User: I have a Calx-beta domain-containing protein from Chitinophaga and a 94-residue minibinder. How does the starting design sit?

Target: MPYKPYLLILCALAIMSGSCKKKNGPGGTVIPPPAPEAELVVSVPNINLNSDVNAAQGPTLTVTMKITSTPLPAQGVNIVVTVLDPAGVPIPQNAVTTITGDTITVTIIGLPSLKVADVTITVTSKAKPTNTKTYKFGVMNKTP

Starting design: GELVVRVRTDADNIKRFEVAIFLIAADDNDDNDDNAVRFGVDSDDLDDDTRSYEFVIDLAELGPGTYLVVAVVSYVDASGARARDFETFTLRVD

Computed backbone of the complex, before any changes:
């Protein structure tokens, strides 16, 4: 039975200590700090993350990502997309990234014909930059 | 018949050997990515000194058509990044 141990992409949460101390004076109601943000978990259903060669049907590929961790980051996420050709040269991306609720859509462009490009997508919480997940995979534009 | 694809590398820190077979033209059919066939082995199933791997592919399992065969090795390079070496060739199945 084949299995895909995606457990490697689920990092254990760092120890979250609820620090309720930052009192700067007498009086007033102490507002506890916001609960620690949940570690991001993101699924990428149209990419085989265990394969070094995902197919694109041309020079573009749409990558759908869904944040499955709850609650969603309160201030949203930043998305960084880097695509390298086989020589390690960046392929310019003016990628349209759409974020609607828990869903991120990234359009990768400029994929060279019949070559494996290296795609890196990083999802980072705006409020907590250490809450970040990176996805790397290979993509081939299979058209000549 | 059988196709033997030997994937070889000098790289250290190998992560995976893979062969992917994509249909790119059929005699009487449009391009169909659903016919992609993949073979792979992860480093967890390899000896640390492995530098080649052989895939035996039964051509009877491929329908008639023209295929793109992609052989790829992924590894961790000196900077700690995942890198990929690959070769491609066209395969005709009658």
């Amino acid at each position: 039975m084949p299995y895909k141990p995606y457990l490697l992409i689920l990092c254990a949460l760092a120890i979250m200590s609820g620090s309720c101390k930052k009192k700067n004076g007498p009086g007033g109601t102490v507002i506890p700090p916001p609960a620690p943000e949940a570690e991001l978990v993101v699924s990428v259903p149209n990419i085989n993350l265990n394969s070094d060669v995902n197919a694109a049907q041309g020079p573009t590929l749409t990558v759908t990502m869904k944040i499955t961790s709850t609650p969603l980051p309160a201030q949203g996420v930043n998305i960084v997309v880097t695509v390298l050709d086989p020589a390690g040269v960046p392929i310019p991306q003016n990628a349209v990234t759409t974020i609607t609720g828990d869903t991120i859509t990234v359009t990768i462009i400029g994929l060279p014909s019949l070559k494996v490009a290296d795609v890196t997508i990083t999802v980072t919480s705006k409020a907590k930059p250490t809450n970040t997940k990176t996805y790397k995979f290979g993509v081939m534009n299979k058209t000549p | 018949g059988e196709l033997v694809v030997r994937v070889r590398t000098d790289a250290d820190n190998i992560k995976r050997f893979e062969v992917a077979i994509f249909l790119i033209a059929a005699d009487d059919n449009d391009d169909n990515d659903d016919n992609a066939v993949r073979f792979g082995v992860d480093s967890d199933d390899l000896d640390d000194d492995t530098r080649s791997y052989e895939f035996v592919i039964d051509l009877a399992e491929l329908g008639p058509g023209t295929y793109l065969v992609v052989a790829v090795v992924s590894y961790v390079d000196a900077s700690g990044a995942r890198a990929r070496d690959f070769e491609t060739f066209t395969l005709r199945v009658d």

Advisor: It lays a face of β-strands against the target. Binder residues R16, E18, R38, S74, R82 and R84 make polar contacts along the target's N50 to V53 loop. Beside them, binder residues F22, L68, V70 and F86 cover a more hydrophobic surface that includes the target's V53, L114, V116 and M140.

All structures and outcomes here are computational predictions, so any effect on binding is a plausible estimate, not a measurement.

User: What does F86->T do in the binder?

Advisor: The mutant ranks lower, so the parent sequence stays. On strand 6, the phenyl ring rests against the target's P86, K115, V116 and M140. Threonine keeps only V116 and the pose shifts, suggesting it is too small for this patch.

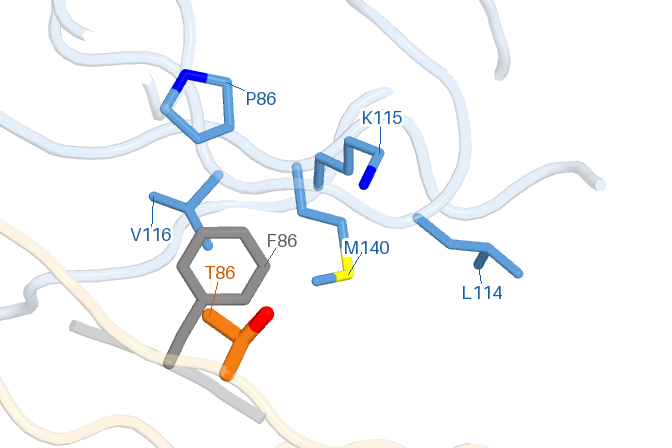
Binder F86->T near target P86, K115, V116 and M140, with the old side chain gray, the new one orange and target residues blue. Dashes in these pictures mark polar contacts in a single prediction; the description keeps to bonds found in a majority of the models.

User: How about F22->V with V70->I?

Advisor: The pair is predicted to be deleterious. On strand 2, valine keeps the ring's contacts with target A55 and K142 but loses V53. On strand 5, isoleucine meets target V53 and M140 just as valine does. The lost ring may be the cost, though neither mutation is isolated.

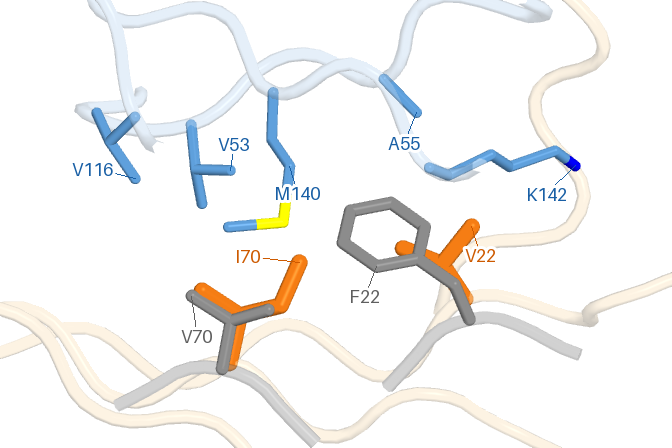
F22->V and V70->I near target V53, A55, M140 and K142.

User: And F22->Y with F86->T?

Advisor: This ranks far lower. The model cannot place the binder reliably, so the new contacts are unknown. F86->T is unfavorable alone, and tyrosine's hydroxyl may add to the problem.

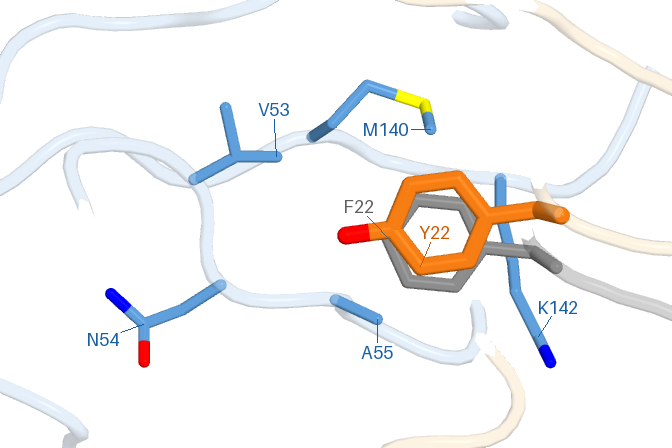
F22->Y near target V53, A55 and K142.

User: What happens with I24->V and R38->P?

Advisor: The mutant ranks lower. Binder loop position 24 has no lasting target contact either way. On strand 3, R38 hydrogen-bonds to target S51 and the V53 backbone, and proline loses those bonds. Lacking a backbone NH, it also tends to disrupt strands, making it the likelier cause.

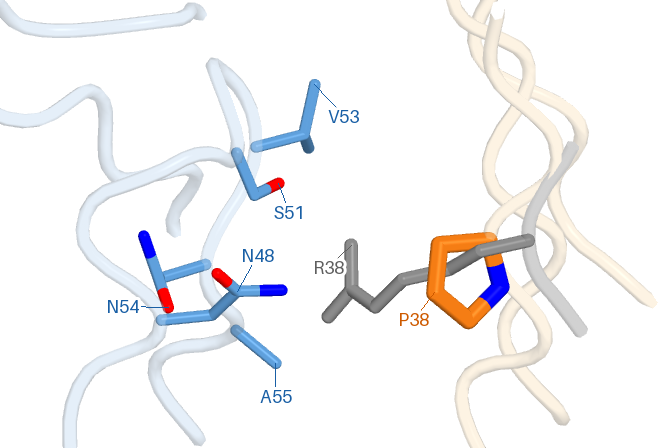
R38->P near target S51 and V53.

User: What about R38->I with F86->M?

Advisor: Together they are predicted to be strongly deleterious. Isoleucine cannot make arginine's hydrogen bonds and only grazes target N48, S51 and V53. Methionine keeps just target V116 from the ring's patch. Both regions lose contacts, so either mutation could contribute.

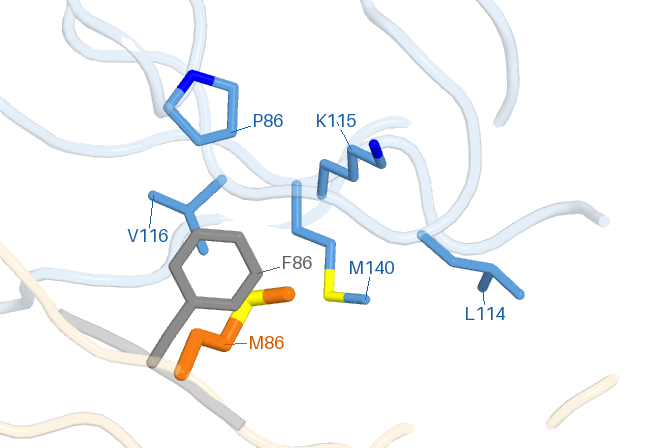
F86->M near target P86, K115, V116 and M140.

User: What does A83->K do?

Advisor: It ranks higher, and this mutant becomes the parent sequence. Position 83, on strand 6, holds no steady target contact before or after. Elsewhere, binder E18 gains contact with target V53, binder N32 with Q57, and binder R84 with V116, while binder V70 loses V53. The benefit is presumably indirect.

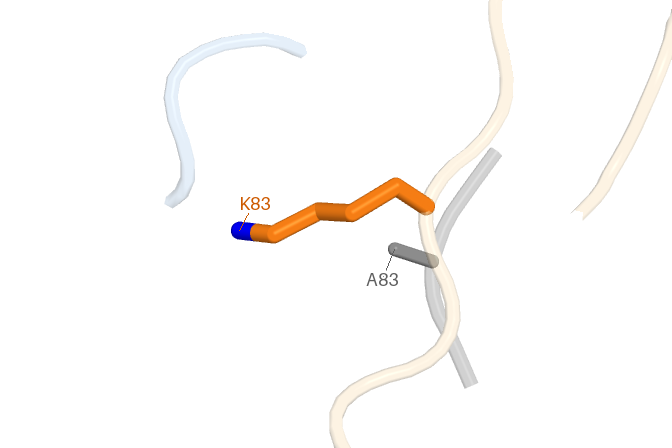
A83->K, with no target residue close enough to draw.

User: How does D34->N with V70->F fare?

Advisor: It ranks far below the new parent sequence. In a binder loop, D34 brushes target A55 and Q57, while asparagine makes no lasting contact. F70 keeps target M140 and adds V116, but binder F86 loses M140. The added ring may crowd its neighbors, though the pair leaves that uncertain.

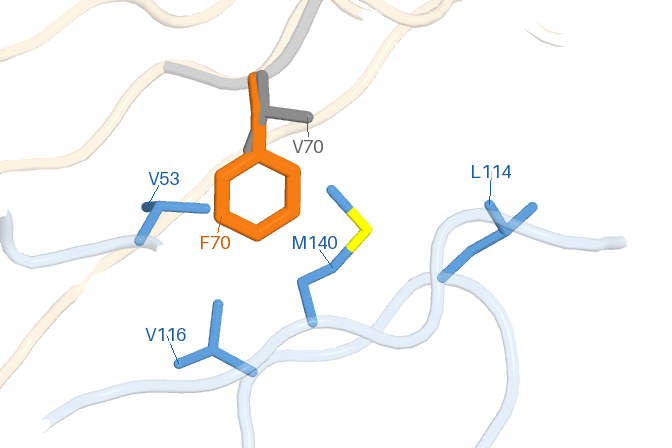
V70->F near target V116 and M140.

User: And E18->S?

Advisor: It is predicted to be strongly deleterious. On strand 2, E18 hydrogen-bonds to target S51 and the D52 backbone, and lies against S51 and V53. Serine bonds only to D52, the pose moves, and the binder's R38 bond to S51 and R82 salt bridge to D52 disappear. Glutamate's reach seems to outweigh any repulsion from the similarly charged D52.

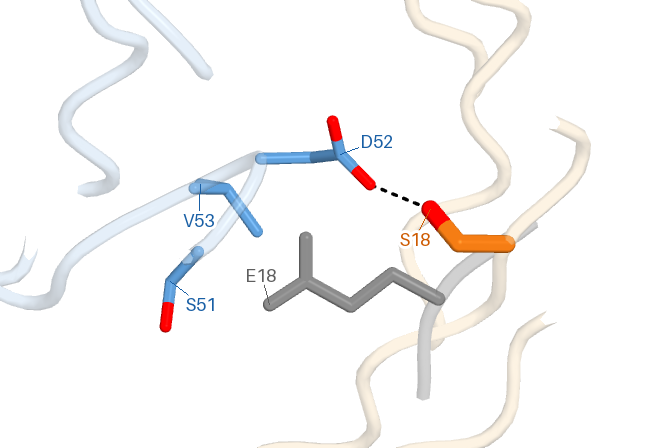
E18->S near target S51, D52 and V53.

User: What about V70->F with R82->K?

Advisor: The mutant ranks much lower and has no dependable pose. In the parent sequence, V70 touches target M140, and R82 on strand 6 forms a salt bridge with target D52. Both mutants carrying F70 fare badly, which casts suspicion on its bulk without isolating it.

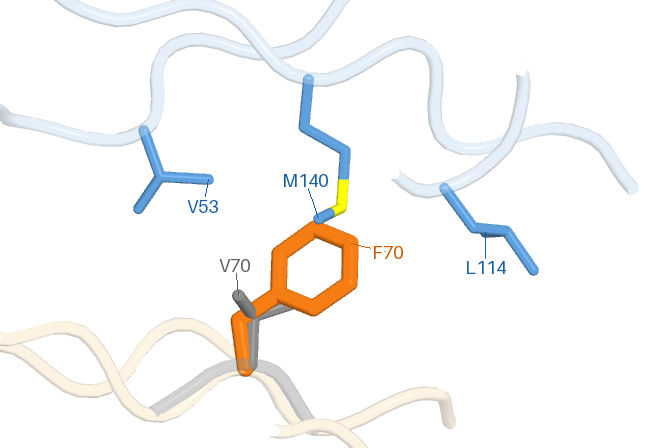
V70->F near target V53, L114 and M140, with the mutant laid onto the parent's pose.

User: What do R16->S and F22->D do?

Advisor: They rank far lower. On strand 2, serine loses R16's hydrogen bond to the target's N50 backbone. D22 forms a salt bridge with target K142 and touches M140, but gives up V53 and A55. The pose shifts, and binder S74 and R82 lose their bonds to target D52. The new charge pair apparently cannot compensate.

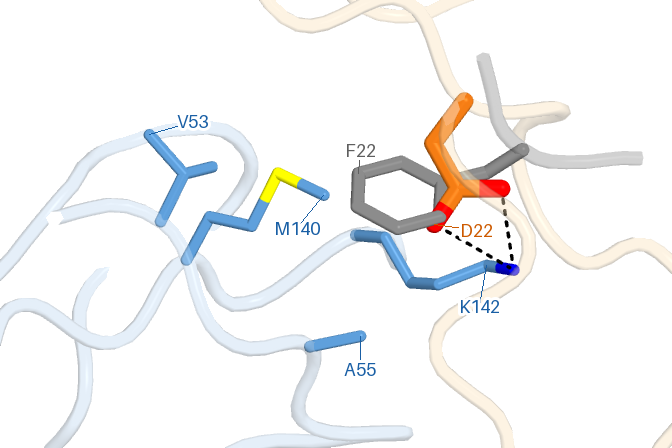
F22->D near target V53, A55, M140 and K142.

User: And R16->M alone?

Advisor: That is predicted to be deleterious. Methionine lies against target S51 and D52 but loses the bond to the N50 backbone. This polar, acidic loop probably prefers a positively charged hydrogen-bond donor.

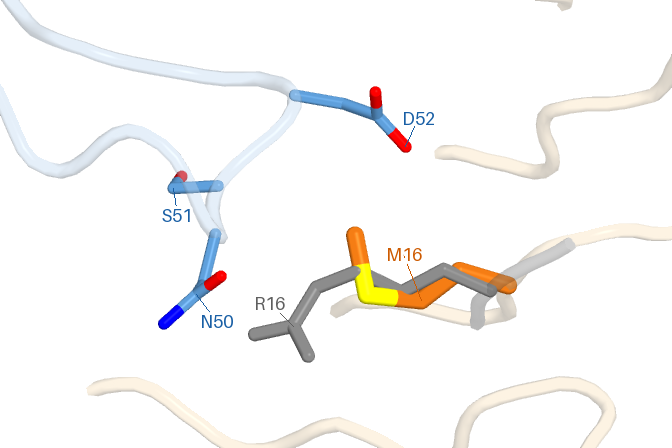
R16->M near target N50, S51 and D52.

User: What about F22->N?

Advisor: It ranks far lower, with no reliable placement on the target. A small polar amide is presumably a poor substitute for a ring covering target V53, A55 and K142. As a lone mutation, it directly implicates position 22.

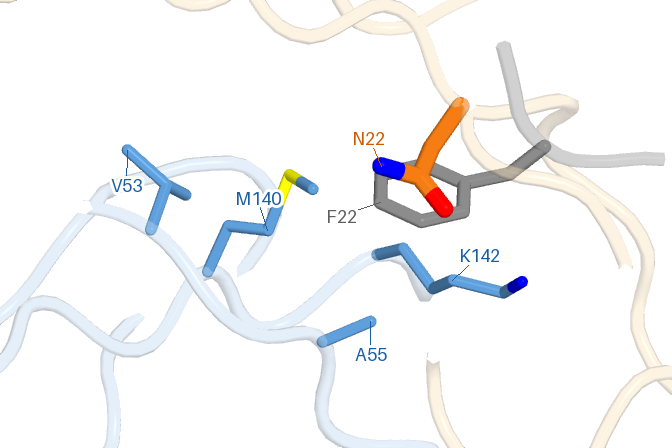
F22->N near target V53, A55 and K142.

User: How do A25->D and D34->Q fare?

Advisor: They are predicted to be beneficial, and join A83->K in the parent sequence. Both sit in binder loops, and neither new side chain steadily touches the target. D34's light contacts with target A55 and Q57 vanish, as do those of binder E18 with V53 and binder N32 with Q57. The contacts do not explain the gain, and neither mutation can be credited alone.

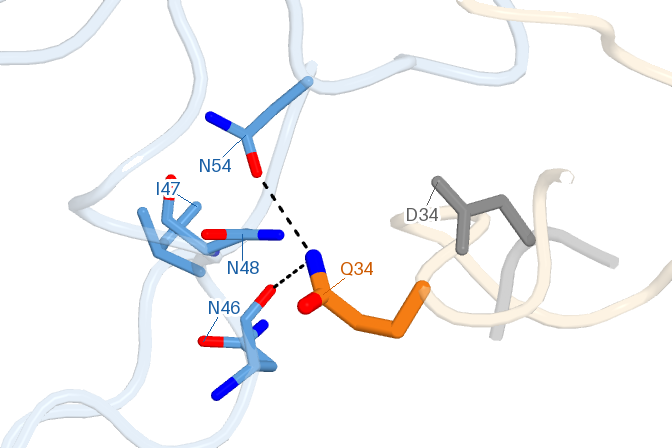
D34->Q near target N46, I47, N48 and N54, with the old binder laid onto the new pose.

User: What does D10->T do?

Advisor: It is predicted to be neutral, so the parent sequence stays. This binder loop position has no stable target contact either way. Binder N29 gains a backbone hydrogen bond to target Q57, without apparent benefit.

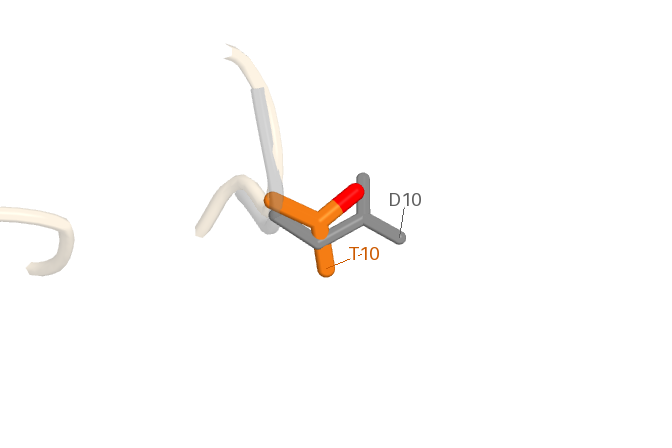
D10->T, with no target residue close enough to draw.

User: And F22->Y with E87->A?

Advisor: The mutant ranks lower. Tyrosine keeps target A55 and K142 but trades packing against V53 for a hydrogen bond to its backbone. Binder L23 also loses a backbone hydrogen bond to K142. Position 87, on strand 6, stays out of steady contact, so the hydroxyl is the more obvious suspect, though it is not isolated.

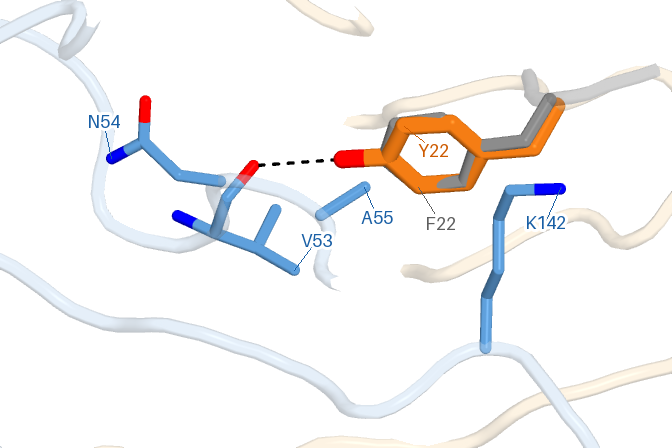
F22->Y near target V53, A55 and K142.

User: What does F86->T do in the current parent sequence?

Advisor: It again ranks lower. Threonine reaches target V116 and M140 but loses P86 and K115. As the pose shifts, binder R16 loses the target's N50 backbone and binder F22 loses K142. The ring seems to help position the wider interface.

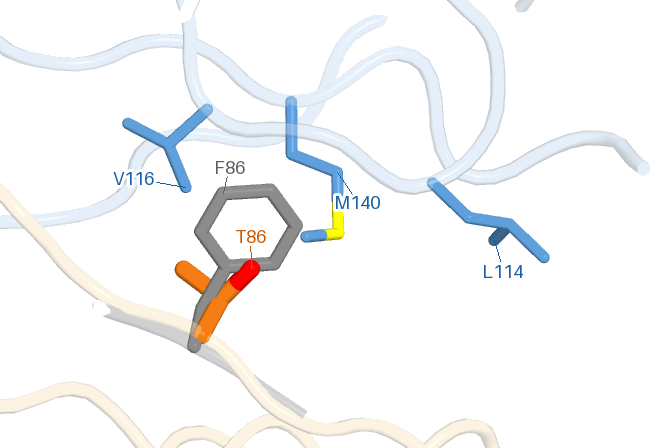
F86->T near target L114, V116 and M140, with the old binder laid onto the new pose.

User: How about R82->K with T88->P?

Advisor: They rank about level with the parent sequence and are not kept. On strand 6, lysine preserves the salt bridge to target D52, and proline touches target M140 as threonine does. The pose shifts, with some contacts gained and others lost. Lysine's apparent tolerance here points further toward F70 as the problem in their earlier pairing.

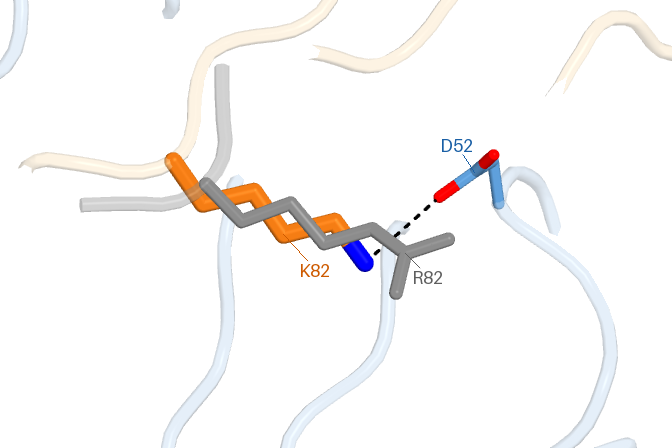
R82->K near target D52.

User: And E18->A with R38->W?

Advisor: The pair is predicted to be strongly deleterious, and the model finds no trustworthy pose. Both original side chains hydrogen-bond to target S51 and the nearby backbone. Alanine cannot do that, and bulky tryptophan is unlikely to reproduce arginine's bonds, but their shares of the loss are unknown.

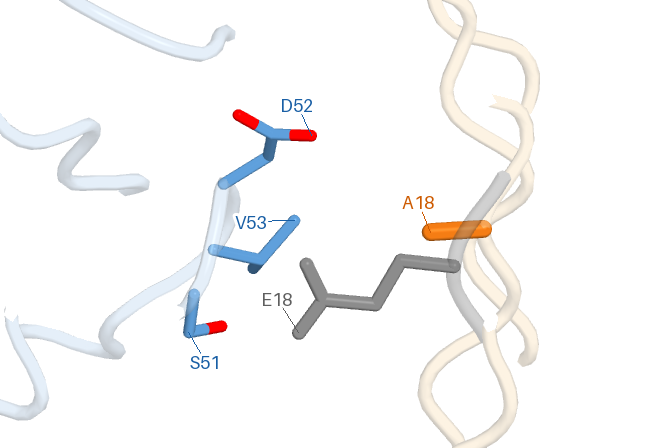
E18->A near target S51, D52 and V53.

User: Which design comes out best, and what does this target want?

Advisor: The design carrying A25->D, D34->Q and A83->K ranks far higher than the start, with a confidently predicted interface.

Final design: GELVVRVRTDADNIKRFEVAIFLIDADDNDDNDQNAVRFGVDSDDLDDDTRSYEFVIDLAELGPGTYLVVAVVSYVDASGARKRDFETFTLRVD

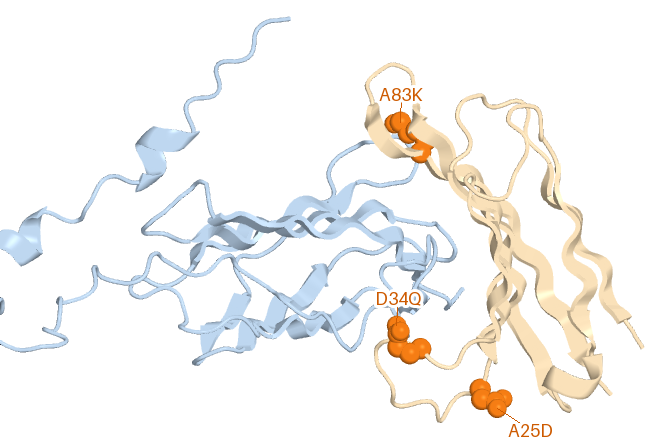
The final complex, with the target pale blue, the binder pale orange and side chains that differ from the start as orange spheres.

The predictions favor long polar side chains along the target's N50 to V53 loop: binder R16, E18 and probably R38. Target D52 pairs with binder R84 and a positive charge at 82, where lysine appears acceptable, and hydrogen-bonds to binder S74.

On the hydrophobic side, they favor phenylalanine at binder position 22, against target V53, A55 and K142, and at 86, against target P86, K115, V116 and M140. A compact valine at binder position 70 seems to suit the space beside M140.

They disfavor smaller or more polar replacements for those rings, shortening E18, removing the hydrogen bonds of R16 or R38, and probably a ring at 70. The predicted gains come from positions without steady target contact, with the central interface side chains left intact.